# Antibody substitutions against an HTH lysR-type domain-containing protein

The target is an HTH lysR-type domain-containing protein from Alphaproteobacteria.

Target sequence: MLLMKRPIDWDDQRAFLAVLEEGSLSAAARRMGVAQPTMRARIEALERALDTTLFTRSVRGLVPTEQARALGDAARAMARASEAFVRSIGPAG

Starting antibody Fv, numbered sequentially along each chain: VH: EVQLVQSGGGLVQPGRSLRLSCTASGFTFSDSAISWVRQAPGKGLEWVGFIRNKEDSYTTEYAASVKGRFTISRDDSKSIAYLQMNSLKTEDTAVYYCTRGAYTNGYWGQGTLVTVSS VL: DVVMTQSPLSLPVTPGEPASISCRSSQSLLDSNGNIMVDWYLQKPGQSPQLLIYLASERASGVPDRFSGSGSGTDFTLKISRVEAEDVGVYYCMQSRPGYTATFGPGTKVDIK

Computed backbone of the complex, before any changes:
């Protein structure tokens, strides 16, 4: 799968992590405080930007593809780095 | 707290019918597919079937051993899944579990014993 | 249907030692999305089953890291690095490959020696 160099919205990445962890668009939407159609649009935008399918259906709800699992690892690493950065500039740093 | 509370089991004669219920709380039921799994006494787990959520048009699938005899349905307004069991056979004797699966976790009901015997 | 087998069917263990359970499928479980839809469940005595591992190798929420899953194609393994007394029960593998009826293995009873 070729990786496309397109702008990726940070909100789309956060939406992706919510779906990855919750296993449904509706549950992820509630977690993020948005409507389910908004959540779907964010996931679809990310899929277009990456030119790949991220989720498929199963008896267990939405299941990530192999590409989505790899993206999830990277997104969690970015989230941890972002949290560490914010903590480093807090009181007495 | 996620809970799946089951009811409707009991003793029934071969050829008769029984309906099991699985009542959900602590999560939005309409987001989830619901599966039924059974376990004959002293035996292993056997998948019975499942029903998808509204987003996936409530489609159902069944194991060959029960297809045509069992029907899975749901009422999202009451947060209840049902297993309708018709033409029961002695080999249907089992503890029946309902289970809700999300990609990274799973929750199971407490199980309901169905005994099919003369 | 996809037939799942497990080995051994009975596994006596000593607390603190490692344990390993094998599961094999009658056909490949690698699907067209790159997923291997294999789960491992533990049913402790008198309890409902609980999910341990999904997608062959991923630990479910709240599962201790002494549990690990691996495998590909038709061969899958659950490992417990250091068995604890609370780990006794029956372990089941299950496949849920899209397009196939979900099936369980026969179970492996893990018990203290």

All structures and binding changes here come from a model's prediction of each variant's interface, not from measurement.

## Mutant 1

Three substitutions open the series: Y to H at position H:103 and T to L at H:104, both in CDR-H3, and L to I at L:55 in CDR-L2. (H: and L: mark the antibody's heavy and light chains; target residues have no prefix.) The combination is computed to be unfavorable, so the starting design remains the baseline. Neither design docks reliably, leaving no contacts to explain the difference.

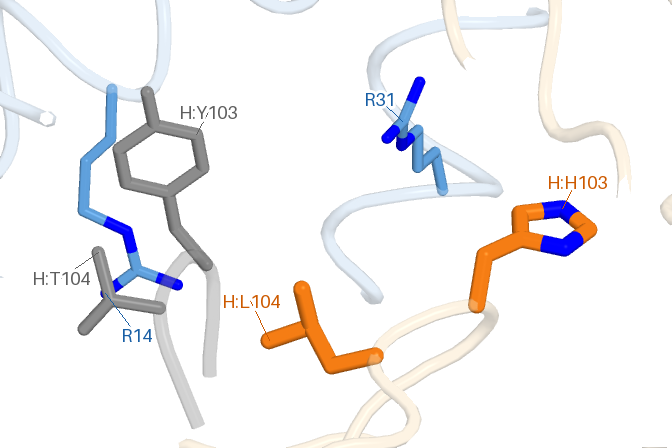
H:Y103 to H and H:T104 to L with target R14 and R31, the old binder overlaid on the new pose; old side chains are gray, new ones orange and target residues blue. Dashes in these pictures mark polar contacts in a single prediction; the discussion ignores those that don't recur across predictions.

## Mutant 2

D to Q at H:31 in CDR-H1 accompanies N to Q at L:33 and G to H at L:34 in CDR-L1. The computed effect is unfavorable. A charge and a flexible glycine disappear, but with the binding mode unresolved, neither can be blamed.

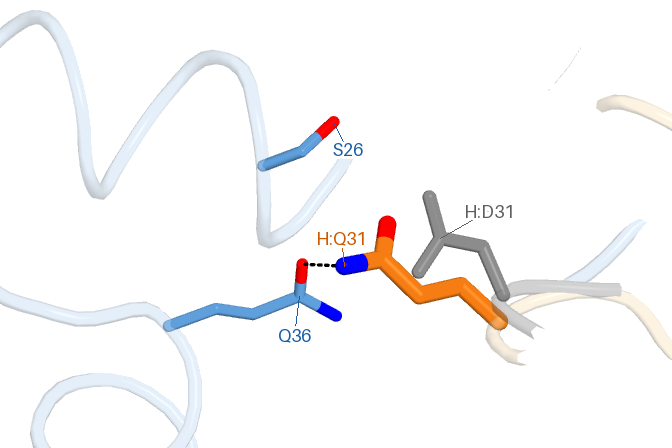
H:D31 to Q with target S26 and Q36, the old binder overlaid on the new pose.

## Mutant 3

Taken alone, N to Q at L:33 is computed to be neutral, and the baseline stands. The amide grows by one methylene and docking stays uncertain. This suggests that the previous loss involves at least one of the other two substitutions.

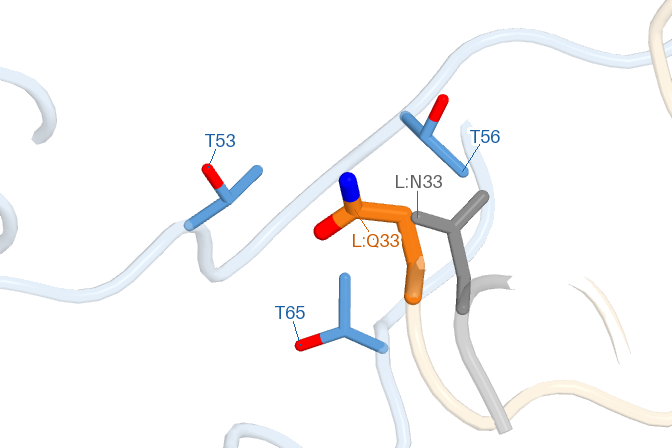
L:N33 to Q with target T53, T56 and T65.

## Mutant 4

G to D at H:101, Y to P at H:103 and N to D at L:33 are together computed to be unfavorable. Losing glycine and gaining proline could restrict CDR-H3, although no dependable structure supports that inference.

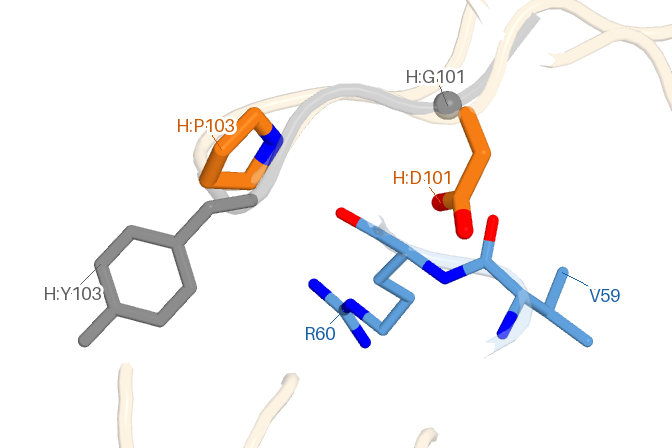
H:Y103 to P and H:G101 to D with target V59 and R60, the old binder overlaid on the new pose.

## Mutant 5

Pairing A to G at H:33 in CDR-H1 with Y to K at H:103 gives an unfavorable computed result. A methyl group is lost and an aromatic ring becomes a flexible cation, with no settled interface to show which matters.

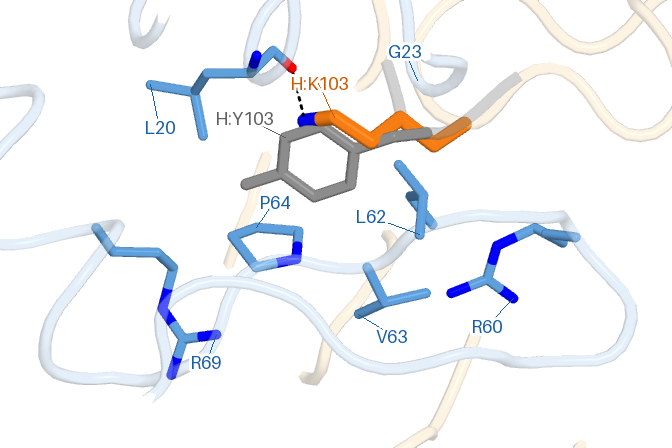
H:Y103 to K with target L20, G23, R60, L62, V63, P64 and R69.

## Mutant 6

Here D to G at H:56 in CDR-H2 joins Y to W at H:103. The pair is computed to be unfavorable. Position H:103 stays aromatic while H:56 loses its carboxylate, and the antibody's placement remains doubtful.

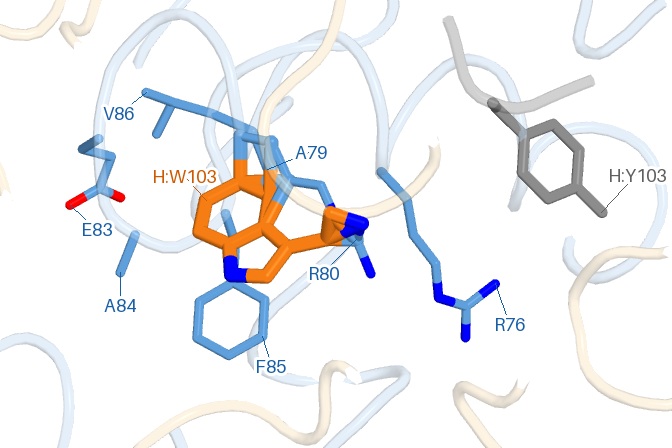
H:Y103 to W with target R76, A79, R80 and E83 to V86, the old binder overlaid on the new pose.

## Mutant 7

D to F at H:31, G to R at H:106 in CDR-H3 and S to V at L:96 in CDR-L3 are computed to be unfavorable as a set. All three add bulk, but no trustworthy contacts emerge.

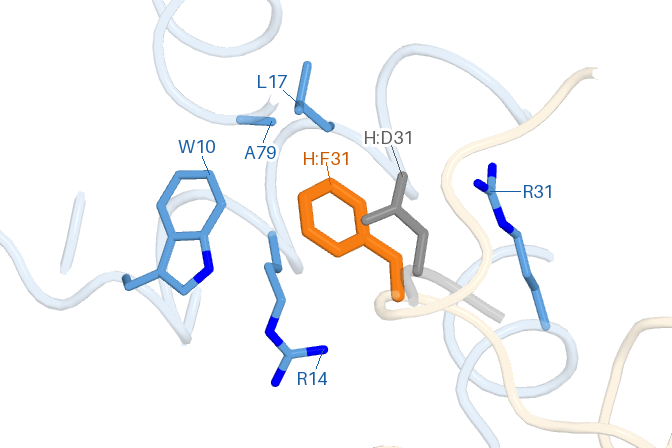
H:D31 to F with target W10, R14, L17, R31 and A79, the old binder overlaid on the new pose.

## Mutant 8

For D to N at H:56 with N to I at L:33, the computed change is unfavorable. One loop loses a charge and another a polar amide; the uncertain docking leaves the cause open.

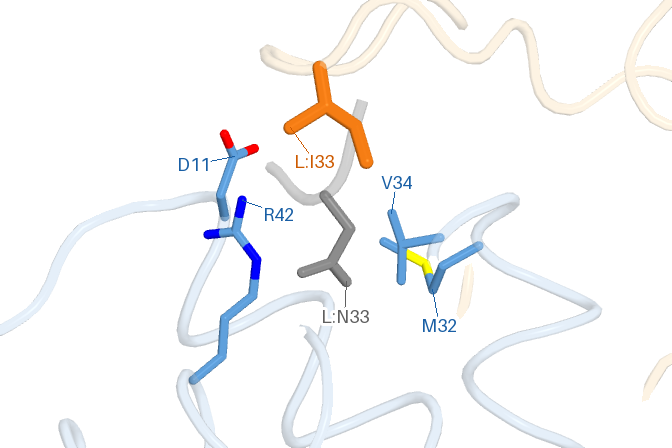
L:N33 to I with target D11, M32, V34 and R42, the old binder overlaid on the new pose.

## Mutant 9

Within CDR-H3, G to E at H:101 and Y to I at H:103 are computed to be neutral, so neither is kept. With both designs poorly placed, this says little about what either position tolerates in a defined complex.

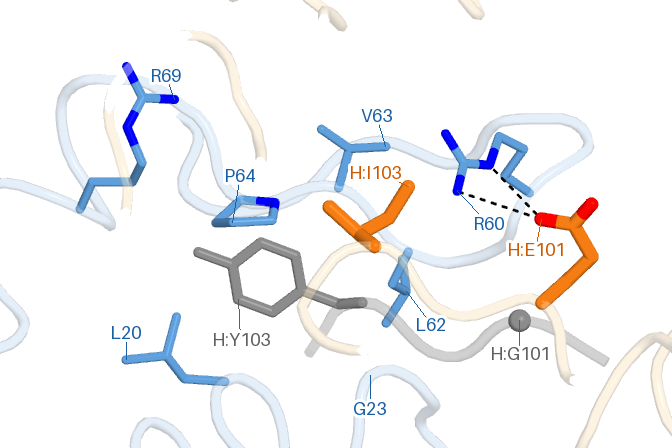
H:Y103 to I and H:G101 to E with target L20, G23, R60, L62, V63, P64 and R69.

## Mutant 10

Y to S at H:103, combined with S to K at L:96, is computed to be unfavorable. One side chain shrinks and the other gains length and charge, without yielding an interpretable interface.

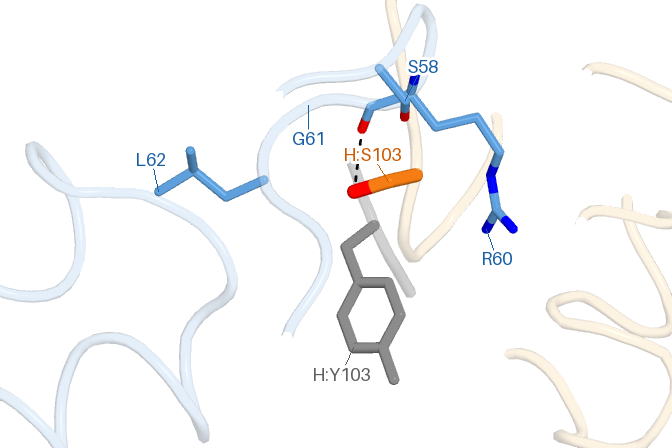
H:Y103 to S with target S58, R60, G61 and L62, the old binder overlaid on the new pose.

## Mutant 11

The single substitution L to K at L:55 is computed to be unfavorable. The loss belongs to this exchange of a hydrophobic side chain for a cation, though no firm contacts reveal the mechanism.

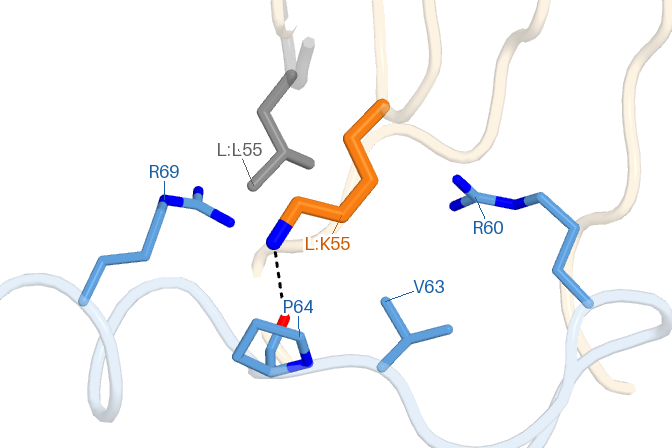
L:L55 to K with target R60, V63, P64 and R69.

## Mutant 12

On its own, D to Y at H:31 has an unfavorable computed effect. Docking is again ambiguous, but every mutant that replaces this aspartate has fared worse, suggesting a preference for the small acid.

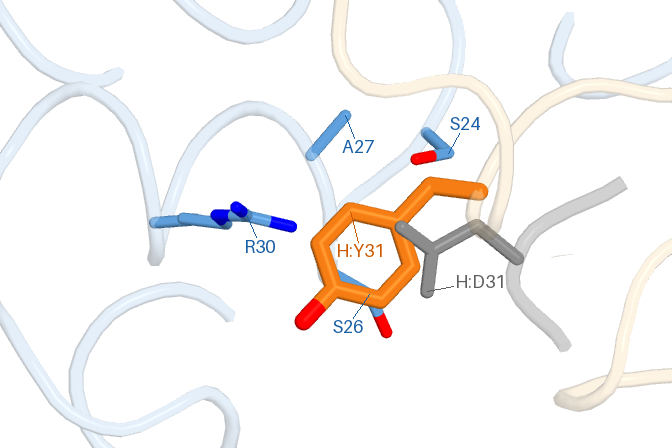
H:D31 to Y with target S24, S26, A27 and R30.

## Mutant 13

F to Y at H:50 in CDR-H2 is computed to be favorable, and this mutant becomes the baseline. Where the antibody had no definite placement, H:Y50 now rests against V59 in a target loop. An aromatic ring suits valine's nonpolar surface, but phenylalanine offers one too. The added hydroxyl shows no hydrogen bond to the target, so the contact does not explain the gain.

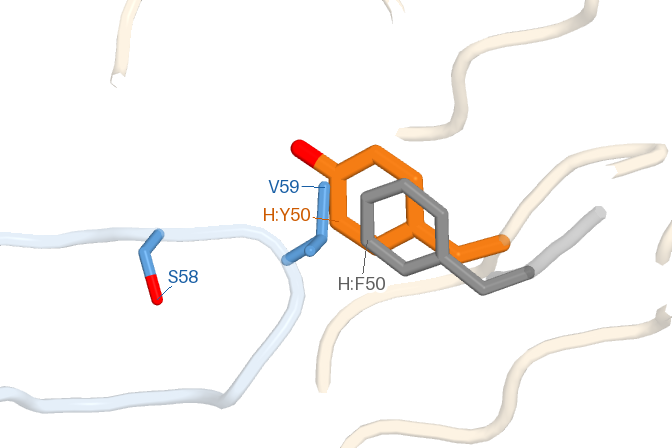
H:F50 to Y with target S58 and V59.

## Mutant 14

S to F at H:32 in CDR-H1 and A to R at H:102 in CDR-H3 are together computed to be strongly favorable. Both are carried forward.

H:S32 has no persistent target contact, and H:F32 only grazes E22 and G23. H:A102 already hydrogen-bonds to R60 through its backbone. H:R102 keeps that bond, adds another between the two backbones, lies against G23 and reaches the backbone of E21 with its side chain. Arginine's long hydrogen-bond donor suits a carbonyl exposed near the end of a helix.

Elsewhere, the H:D31 backbone gains a hydrogen bond to S24, H:E55 meets S24, and L:M94 settles against R60. The contacts suggest that the arginine contributes more than the phenylalanine, but neither is tested alone.

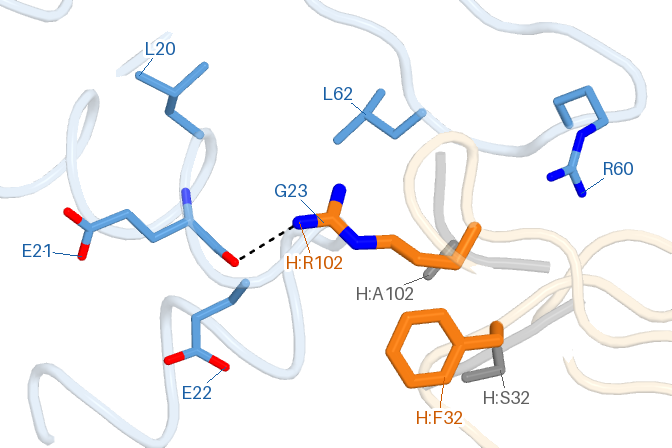
H:A102 to R and H:S32 to F with target L20, E21, E22, G23, R60 and L62.

## Mutant 15

Y to F at H:50 restores the original residue, alongside E to D at H:55 in CDR-H2 and N to D at H:105 in CDR-H3. The computed outcome is favorable, and all three enter the baseline.

H:F50 covers V59 as the tyrosine did, so the hydroxyl appears dispensable in this setting. H:D55 retains the glutamate's hydrogen bonds to the L25 and S26 backbones and the S26 side chain, plus its own backbone bond to R40. It adds a hydrogen bond to Q36, and its packing shifts from S24, L25 and Q36 to S26 and Q36. The shorter carboxylate may fit more snugly at the start of this helix, where backbone NH groups are available.

H:D105 keeps the asparagine's backbone bond to R60, with no new salt bridge. Meanwhile, H:D31 loses a hydrogen bond to S26 and H:R52 leaves R57. The net gain cannot be assigned to one substitution.

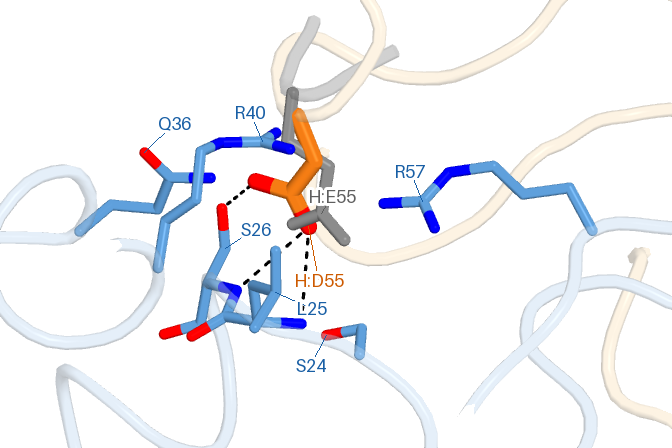
H:E55 to D with target S24, L25, S26, Q36, R40 and R57.

## The resulting design

Mutant 15 is the best overall, differing from the start by H:F32, H:D55, H:R102 and H:D105. Its predicted binding is far better, with moderate confidence in the interface.

Final sequence: VH: EVQLVQSGGGLVQPGRSLRLSCTASGFTFSDFAISWVRQAPGKGLEWVGFIRNKDDSYTTEYAASVKGRFTISRDDSKSIAYLQMNSLKTEDTAVYYCTRGRYTDGYWGQGTLVTVSS VL: DVVMTQSPLSLPVTPGEPASISCRSSQSLLDSNGNIMVDWYLQKPGQSPQLLIYLASERASGVPDRFSGSGSGTDFTLKISRVEAEDVGVYYCMQSRPGYTATFGPGTKVDIK

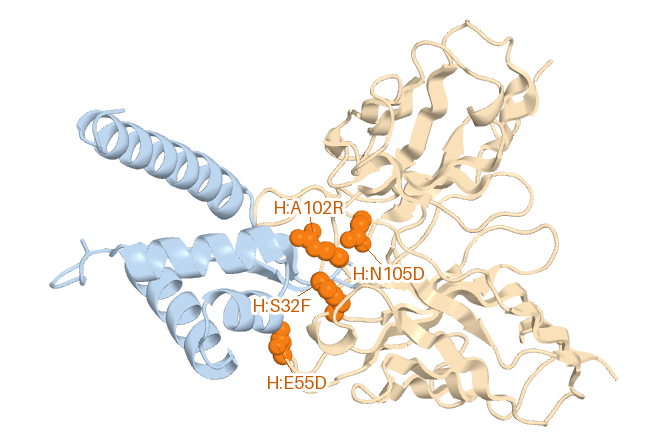
The whole final complex, with the target pale blue, the antibody pale orange and side chains that differ from the start as orange spheres.

## What the target wants

The predictions favor a binder that surrounds R60. The backbones of H:R102, H:Y103 and H:D105 hydrogen-bond to it, L:D39 supplies a salt bridge, L:Y41 adds a hydrogen bond, and L:M37 and L:M94 pack alongside. Neighboring V59 takes nonpolar cover from H:W47, H:F50 and L:A102, while the H:Y103 ring also contacts V63 and P64.

Around this center, the predictions favor a long donor at H:102 for the E21 and E22 backbones, and a short acid at H:55 for L25, S26 and Q36, although both arrive with other substitutions. Aspartates at H:31 and H:56 form salt bridges with R30 and R57. On the light chain, small polar L:N33 and L:N35 engage the stretch from P64 to R69, and L:L55 lies against R69.

The clearest things to avoid are tyrosine at H:31 and lysine at L:55, each computed to be unfavorable alone. In hindsight, the first would forfeit the R30 salt bridge and the second would put a positive charge beside R69. Replacing H:Y103 or H:D56 never improves a design either. These cautions are tentative, since they come from mutants without a reliable binding mode.